A lone glutamate, set among the largely nonpolar side chains of a few strands, marks this binding site on ThiS, a thiamine biosynthesis protein from Gammaproteobacteria. The binder is an antibody Fv. Every structure described here, and every gain, loss or unchanged result, is a computational estimate rather than a measurement.

Target sequence: MNIFLNGQKIDTKSQTLKDLLLEQSFDIKCIATAINSDFMPRKAYETKVLEENMHIEVVSPMQRG

Starting design: VH: QVQLVQSGAEVKKPGASVKVSCKAFGYAFLLYEIHWVRQAPGQGLEWVGWILPVFDQINYAQKFQGRVTMTRDTSISTAYMELSRLRSDDTAVYYCARIRRIGRRDLGGAYWGQGTMVTVSS VL: DIQMTQSPSSVSASVGDRVTIACRASQSISDYLNWYQQRPGKAPQLLIYAASTLQSGVPSRFSGSGSGTDFTLTINSLQPEDFATYYCQQNYTSSVTFGGGTKLEIK

Computed backbone of the complex, before any changes:
Amino acid sequence: MNIFLNGQKIDTKSQTLKDLLLEQSFDIKCIATAINSDFMPRKAYETKVLEENMHIEVVSPMQRG
Amino acid sequence: QVQLVQSGAEVKKPGASVKVSCKAFGYAFLLYEIHWVRQAPGQGLEWVGWILPVFDQINYAQKFQGRVTMTRDTSISTAYMELSRLRSDDTAVYYCARIRRIGRRDLGGAYWGQGTMVTVSS
Amino acid sequence: DIQMTQSPSSVSASVGDRVTIACRASQSISDYLNWYQQRPGKAPQLLIYAASTLQSGVPSRFSGSGSGTDFTLTINSLQPEDFATYYCQQNYTSSVTFGGGTKLEIK
Repeated sequence: MNIFLNGQKIDTKSQTLKDLLLEQSFDIKCIATAINSDFMPRKAYETKVLEENMHIEVVSPMQRG
Repeated sequence: QVQLVQSGAEVKKPGASVKVSCKAFGYAFLLYEIHWVRQAPGQGLEWVGWILPVFDQINYAQKFQGRVTMTRDTSISTAYMELSRLRSDDTAVYYCARIRRIGRRDLGGAYWGQGTMVTVSS
Repeated sequence: DIQMTQSPSSVSASVGDRVTIACRASQSISDYLNWYQQRPGKAPQLLIYAASTLQSGVPSRFSGSGSGTDFTLTINSLQPEDFATYYCQQNYTSSVTFGGGTKLEIK
């Protein structure tokens, strides 16, 4: 299944948002996420089903530059 | 679609404070920096600072450090900029702007509010 | 802070002309350069991001080029609505800076 993660096209076998975030080595406790411009609370990560061509944005509190 | 709507014009005396609001529509307010940029009459754009709402992470331009406070209310998707100890040279239009950048990747779609005129006069 | 120097500070041109506006950064900013258009009394609007990528809805007569320290905005075949002020802005560091602006006036 193809999705877009922070503007980059990714081919993934993950079925849920949580599985994708773990596959991509994100620290679930330290990030914030949106799908198709809708904020995704952390409690929804495990149940949010991925769909083809979703636009997923992940941000952390790290310094920008 | 993406829209930033700012509070109305303010007239203030020197020494007072002003608080400008910026309500966001049409995007994930929490994930994108809100920048504050001002423009004195006939002058160029001057960056004041930014806030990243989800983490309450803030960066102020050095010139404004100690006089500016940026806050947000996540329940109403609204950012605020407060400038204290106003002087006549703080007279400007104050803009909020959304920057759509994730990590180092600029995604375009920088949108600006309509601006808020703040006039500081005796 | 990274200084952004625009030139010229103003340009007089006619409808149909080609205009080039320069922007120079005091250190390398890779391609992290935006161009904005500001019409009198209006908020700035994004034209170009990442030095050369045209924002959706912007006419193809606008183009951007450059990387590192030297950047150019080009407007081909000027239209009446293009008479405005143009700003470059670096988005490389957490402390954002703008160029001084270039005012494009009708001749």

Binder residues are labelled HC (heavy chain) or LC (light chain), and unlabelled residues belong to the target. Numbering is sequential along each chain.

At the start, HC Leu31 lies across the target's strands and HC Tyr32 hydrogen-bonds to the glutamate, Glu57. HC Phe55 rests near Pro61, and HC Glu33 forms a salt bridge with Arg64 in the target's tail. Each design is made from, and compared with, the best so far, called the reference.

Q: HC Phe55 packs against Ile31, Val59, Ser60 and Pro61, while HC Arg101 lies against the like-charged Arg64. Does HC F55L/R101W weaken the predicted interaction?

A: Yes, it weakens it, and the starting design remains the reference. The variant cannot be placed reliably on the target, so no contacts are available to explain the loss or assign it to either substitution.

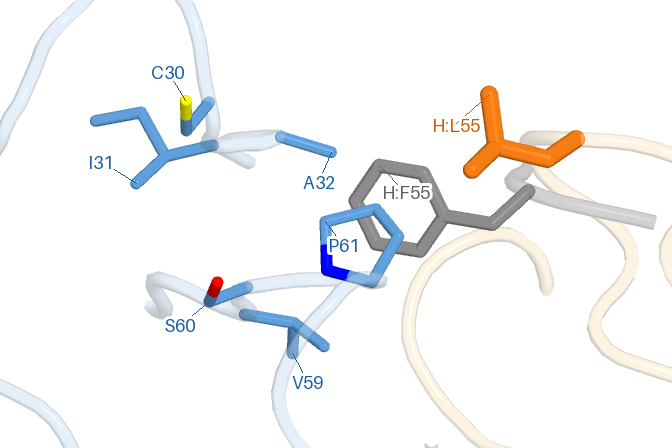
HC F55L, with the old side chain in gray, the new one in orange, and target residues including Ile31, Val59 and Pro61 in blue. In every panel, a dashed line is a polar contact in that particular model; the text follows the consensus of the predictions, so the two can differ.

Q: HC Leu31 covers Thr33, Ala34, Phe39, Glu57 and Val59, and LC Thr93 grazes Arg64. Could HC L31M with LC T93R weaken the interaction?

A: Unlikely; the pair is predicted to strengthen it, and this design becomes the reference. HC Met31 keeps the leucine's partners and adds Ala32, while LC Arg93 makes no lasting contact. Flexible, nonpolar methionine plausibly suits this patch, but neither substitution can be credited alone.

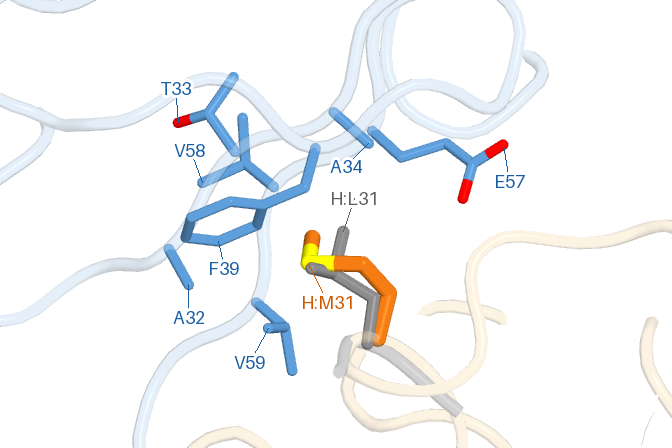
HC L31M beside target Ala32, Thr33, Ala34, Phe39, Glu57 and Val59.

Q: Neither HC Gly109 nor LC Val96 is in regular contact with the target. Might the variant with HC G109L and LC V96L be expected to bind more poorly?

A: No; better binding is expected, and both substitutions are carried forward. Neither leucine engages the target, but the pose shifts, bringing HC Leu52 onto Val59 and HC Arg101 onto Asn6 and Val59. The added bulk may act indirectly, by changing how the binding loops sit.

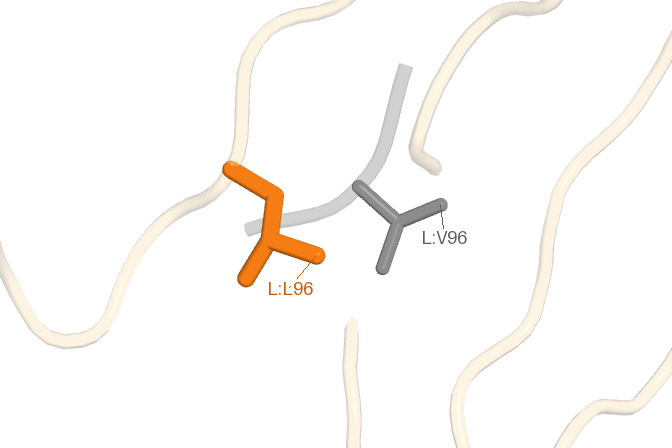
LC V96L, with no target residue close enough to be drawn.

Q: HC Leu30 leans on Phe39, the backbone of HC Gly103 hydrogen-bonds with Asn6, and HC Asp106 brushes Met62. Does HC L30Q/G103N/D106Y weaken the interaction?

A: No, the predicted interaction is essentially unaffected, and the reference stands. HC Gln30 still meets Phe39, HC Asn103 only skims Asn6, Gly7 and Gln8, and HC Tyr106 packs against Arg64. In a shifted pose, HC Met31 and HC Val54 reach Phe39 and HC Glu33 pairs with Arg64, while some packing on Val58, Val59 and Met62 disappears. Gains and losses may cancel.

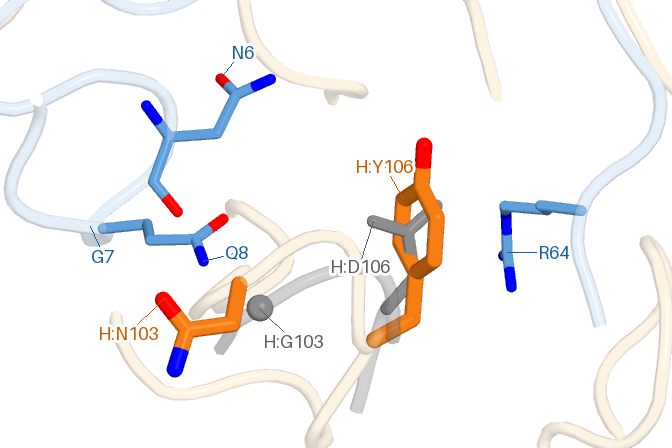
HC G103N/D106Y near target Asn6, Gly7, Gln8 and Arg64, with the old binder laid onto the new pose.

Q: HC Tyr32 both hydrogen-bonds to Glu57 and rests against it, and HC Phe55 contacts Ile31, Ala32, Val59, Ser60 and Pro61. Could HC Y32A/F55Y weaken the interaction?

A: Yes, it is predicted to weaken it greatly, and is dropped. HC Ala32 loses hold of Glu57, which pairs with HC Arg98 instead. HC Tyr55 hydrogen-bonds to the backbone of target Ala32 but packs only against Ser60 and Pro61. The new polar contacts apparently cannot replace what the original rings provide, although the cost cannot be divided between the positions.

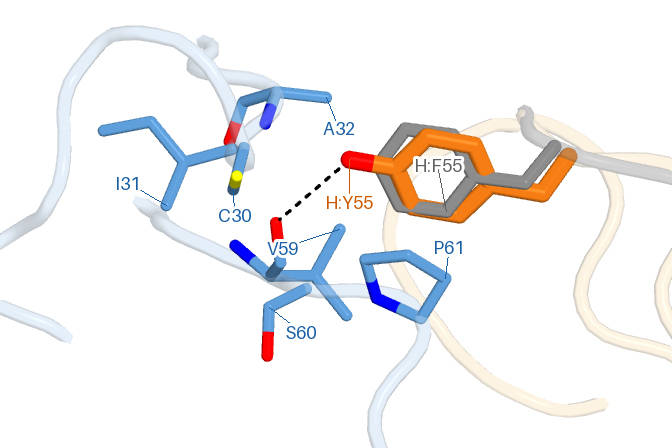
HC F55Y beside target Ile31, Ala32, Val59, Ser60 and Pro61.

Q: HC Tyr32 holds Glu57, and HC Val54 sits against target Ala32. Might the HC Y32R/V54T variant be expected to bind more poorly?

A: Yes, much poorer binding is expected, so the reference is unchanged. Arginine looks like a natural partner for glutamate, and threonine resembles valine in shape, yet no dependable pose emerges. The structural cause remains unknown.

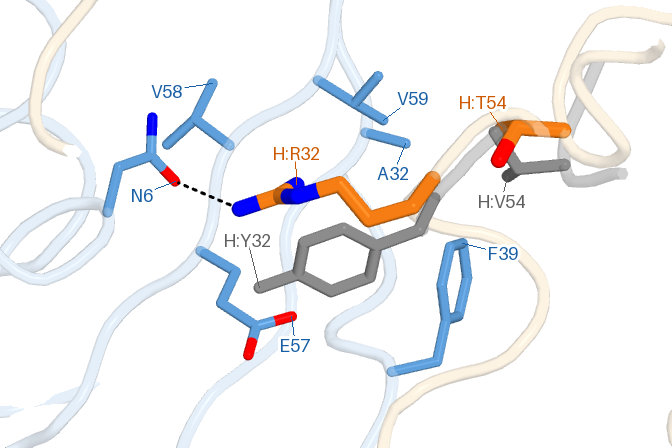
HC Y32R/V54T with target Asn6, Ala32, Phe39, Glu57 and Val59.

Q: HC Met31 spans Ala32 to Ala34 and Glu57 to Val59. HC Arg104 hydrogen-bonds to the Gln24 backbone and lies against Phe26. Does HC M31F/R104V weaken the interaction?

A: Yes, the modelled interaction weakens, and neither substitution is kept. HC Phe31 covers much the same patch and reaches Phe39, which HC Leu30 no longer contacts. HC Val104 keeps Phe26, but its side chain cannot hydrogen-bond to Gln24. That missing bond, or crowding by the rigid ring, could account for the result.

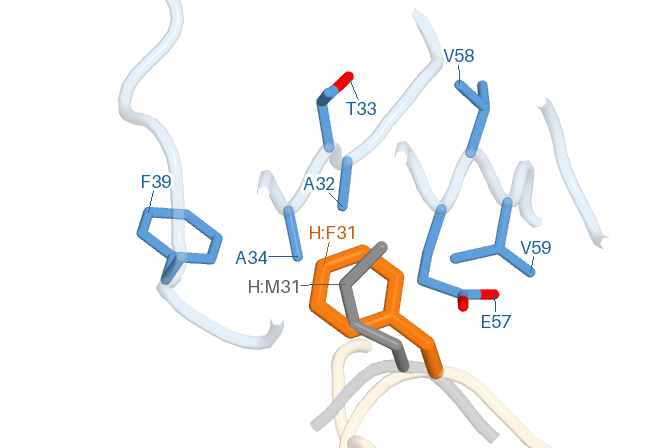
HC M31F beside target Ala32, Ala34, Phe39, Glu57 and Val59.

Q: HC Trp50 rests on Met62, and HC Phe55 fills the surface formed by Ile31, Ala32 and Val59 to Pro61. Could HC W50Y/F55Q weaken the interaction?

A: Yes, weakening is predicted, and the reference stays. HC Tyr50 merely grazes Arg64, HC Gln55 hardly reaches Cys30, and HC Gln57 lets go of Pro61 and Met62. Contacts gained elsewhere with Phe39, Gln63 and Arg64 do not make up the difference. Lost nonpolar packing at either substituted position is a likely cause.

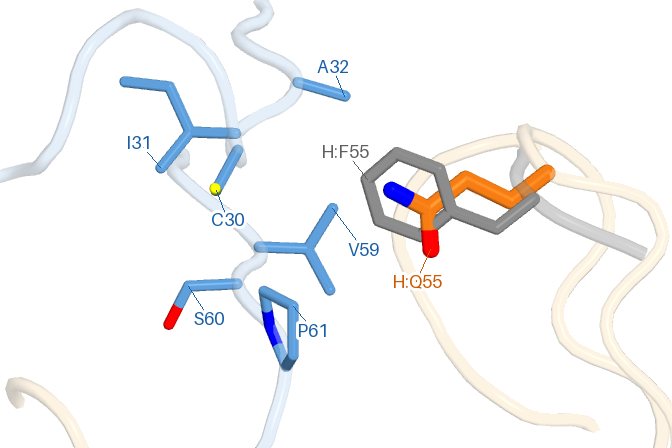
HC F55Q beside target Cys30, Ile31, Val59 and Pro61.

Q: HC Gln57 lies against Pro61 and Met62, hydrogen-bonding to the latter's backbone, and HC Ile102 contacts Gln8. Might the HC Q57E/I102T variant be expected to bind more poorly?

A: No; predicted binding is similar, and the reference is retained. Both new side chains touch the target only lightly, while HC Trp50 leaves Met62 and HC Phe55 leaves Val59. In exchange, HC Glu33 pairs with Arg64, HC Val54 meets Phe39, and HC Asp106 bonds backbone to backbone with Gln63. These contacts seem able to stand in for the lost ones.

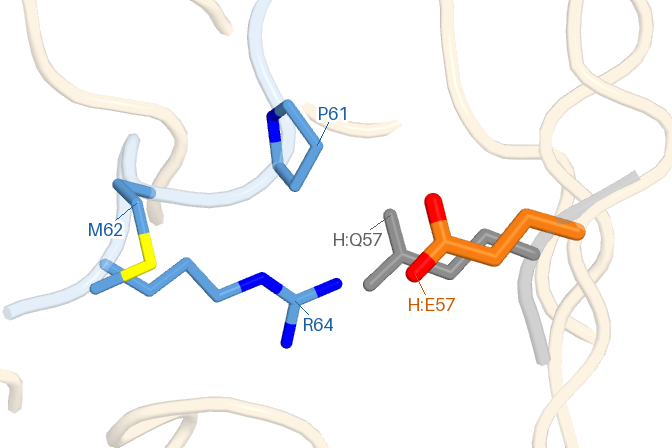
HC Q57E near target Pro61, Met62 and Arg64.

Q: HC Met31 lies over Ala32 to Ala34 and Glu57 to Val59, whereas HC Arg100 and LC Asn91 have no consistent target partner. Does HC M31L/R100I with LC N91D weaken the interaction?

A: No, the computed interaction tightens, making this the new reference. HC Leu31 covers nearly the same surface, trading Val58 for Phe39. HC Ile100 makes no stable contact, and LC Asp91 just reaches Arg64. HC Glu33 regains its salt bridge to Arg64, while HC Trp50 and HC Gln57 release Met62. Removing a positive charge and adding a negative one may make the binder more hospitable to Arg64, but no substitution is tested alone.

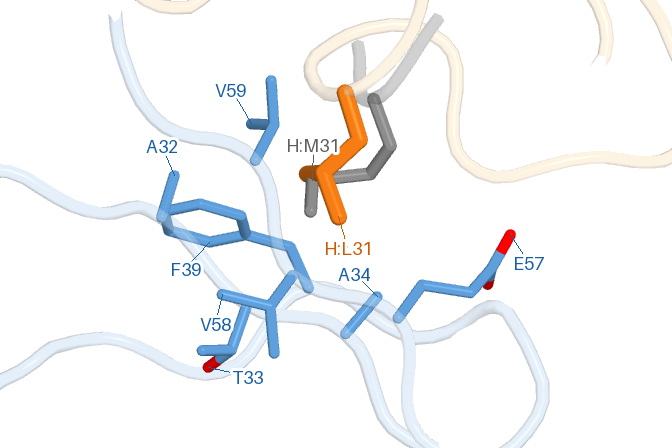
HC M31L beside target Ala32, Ala34, Phe39, Glu57, Val58 and Val59.

Q: HC Glu33 forms that salt bridge with Arg64, and HC Asp106 packs against Gln63. Could HC E33A/D106N weaken the interaction?

A: Unlikely; it is predicted to stay similar, and the reference holds. The salt bridge goes, and HC Asn106 only brushes the tail. However, HC Ala33, HC Trp50 and HC Leu52 gather around Met62, and HC Gln57 bonds to its backbone. The tail appears adaptable, with packing on its methionine replacing charge pairing with its arginine.

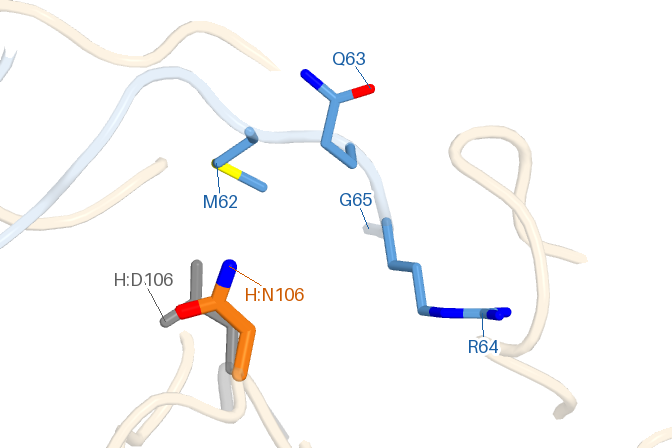
HC D106N near target Met62, Gln63, Arg64 and Gly65.

Q: HC Arg104 engages the Gln24 backbone and Phe26, and LC Tyr92 shares a backbone hydrogen bond with Gly65. Might the variant with HC R104T and LC Y92T be expected to bind more poorly?

A: Yes, poorer binding is expected, and the design is set aside. HC Thr104 makes only a glancing contact with Gln63, and LC Thr92 no longer holds Gly65. Threonine is probably too short to reach Gln24 as arginine does, though the LC loss may also contribute.

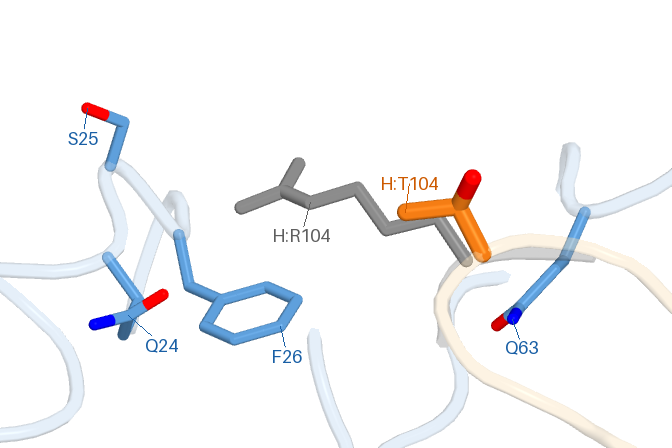
HC R104T with target Gln24, Ser25, Phe26 and Gln63.

Q: HC Leu31 contacts Ala32 to Ala34, Phe39, Glu57 and Val59, and HC Gly103 bonds through its backbone to Asn6. Does HC L31A/G103K weaken the interaction?

A: Yes, the predicted interaction weakens sharply, and the reference is kept. HC Ala31 scarcely reaches Glu57 and Val59. HC Lys103 retains some backbone bonding to Asn6 and takes over Gln8 from HC Ile102, while HC Val54 picks up Phe39. Alanine probably leaves the strand patch poorly covered, although the lysine may share the blame.

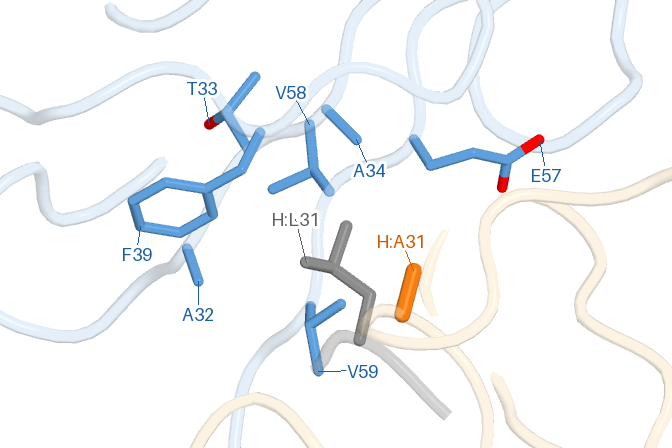
HC L31A beside target Ala32, Ala34, Phe39, Glu57 and Val59.

Q: HC Phe55 sits on Ile31, Ala32, Ser60 and Pro61, and LC Tyr32 rests against Gly65. Could HC F55L with LC Y32F weaken the interaction?

A: Yes, a large loss is predicted, and neither substitution is adopted. HC Leu55 finds no lasting contact. LC Phe32 keeps Gly65 and adds Arg64, and other binder residues gain contacts with Gln63 and Arg64. Because the tail stays engaged, the missing ring at HC position 55 is the likelier cause, though this pair does not isolate it.

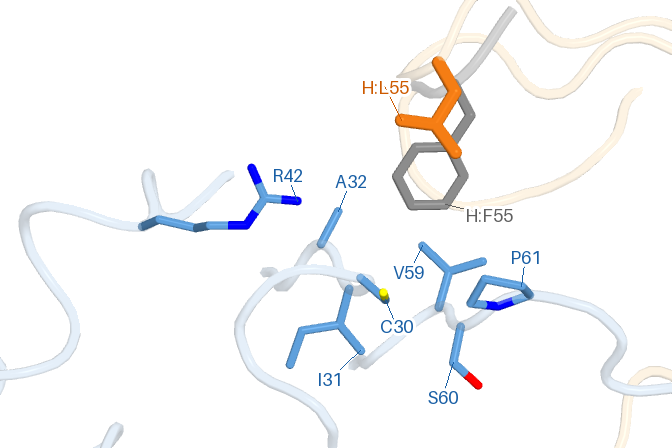
HC F55L with target Ile31, Ala32, Arg42, Ser60 and Pro61.

Q: HC Trp50 now only grazes Arg64, while HC Phe55 covers Ile31, Ala32, Ser60 and Pro61. Might the HC W50L/F55M variant be expected to bind more poorly?

A: Yes, weaker binding is expected, and the reference remains. HC Leu50 likewise grazes Arg64, and HC Met55 keeps only Ile31. New contacts from LC Tyr32 and LC Arg93 to the tail do not compensate. Methionine is nonpolar too, which suggests that this surface favors the broad, flat shape of phenylalanine as well as its hydrophobicity.

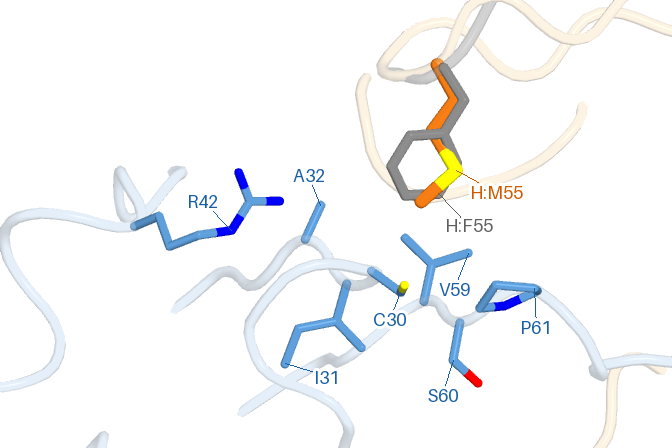
HC F55M with target Ile31, Ala32, Arg42, Ser60 and Pro61.

The best design overall is the reference produced by HC M31L/R100I with LC N91D, and it is predicted to bind far better than the start, with a confidently modelled interface. Since HC position 31 returns to leucine, its net substitutions are HC R100I/G109L and LC N91D/T93R/V96L.

Final design: VH: QVQLVQSGAEVKKPGASVKVSCKAFGYAFLLYEIHWVRQAPGQGLEWVGWILPVFDQINYAQKFQGRVTMTRDTSISTAYMELSRLRSDDTAVYYCARIIRIGRRDLGLAYWGQGTMVTVSS VL: DIQMTQSPSSVSASVGDRVTIACRASQSISDYLNWYQQRPGKAPQLLIYAASTLQSGVPSRFSGSGSGTDFTLTINSLQPEDFATYYCQQDYRSSLTFGGGTKLEIK

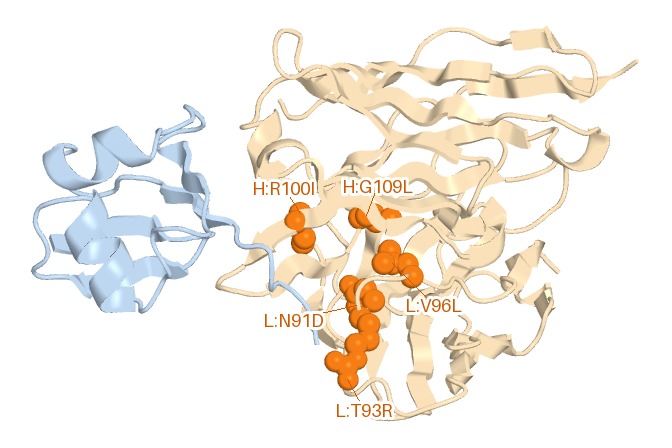
The whole final complex, with the target in pale blue, the binder in pale orange, and side chains that differ from the start as orange spheres.

The predictions favor a nonpolar core flanked by hydrogen bonds, although each preference is inferred from substitutions made in combination. At HC position 31 they favor a medium-sized nonpolar side chain, leucine or methionine, over the strands around Ala34 and Val59. They also favor HC Phe55 against Ile31 and Pro61, HC Tyr32 bonded to Glu57, and the long HC Arg104 reaching Gln24 and Phe26.

Contacts with Asn6 and the tail appear more negotiable, and even the salt bridge to Arg64 can be traded for packing on Met62. Every predicted improvement includes substitutions with little or no direct contact, so the supporting positions in each chain's third binding loop are worth varying. The designs the predictions disfavor are those that put alanine or phenylalanine at HC position 31, replace HC Tyr32, shorten HC Arg104, or exchange HC Phe55 for an aliphatic or more polar side chain.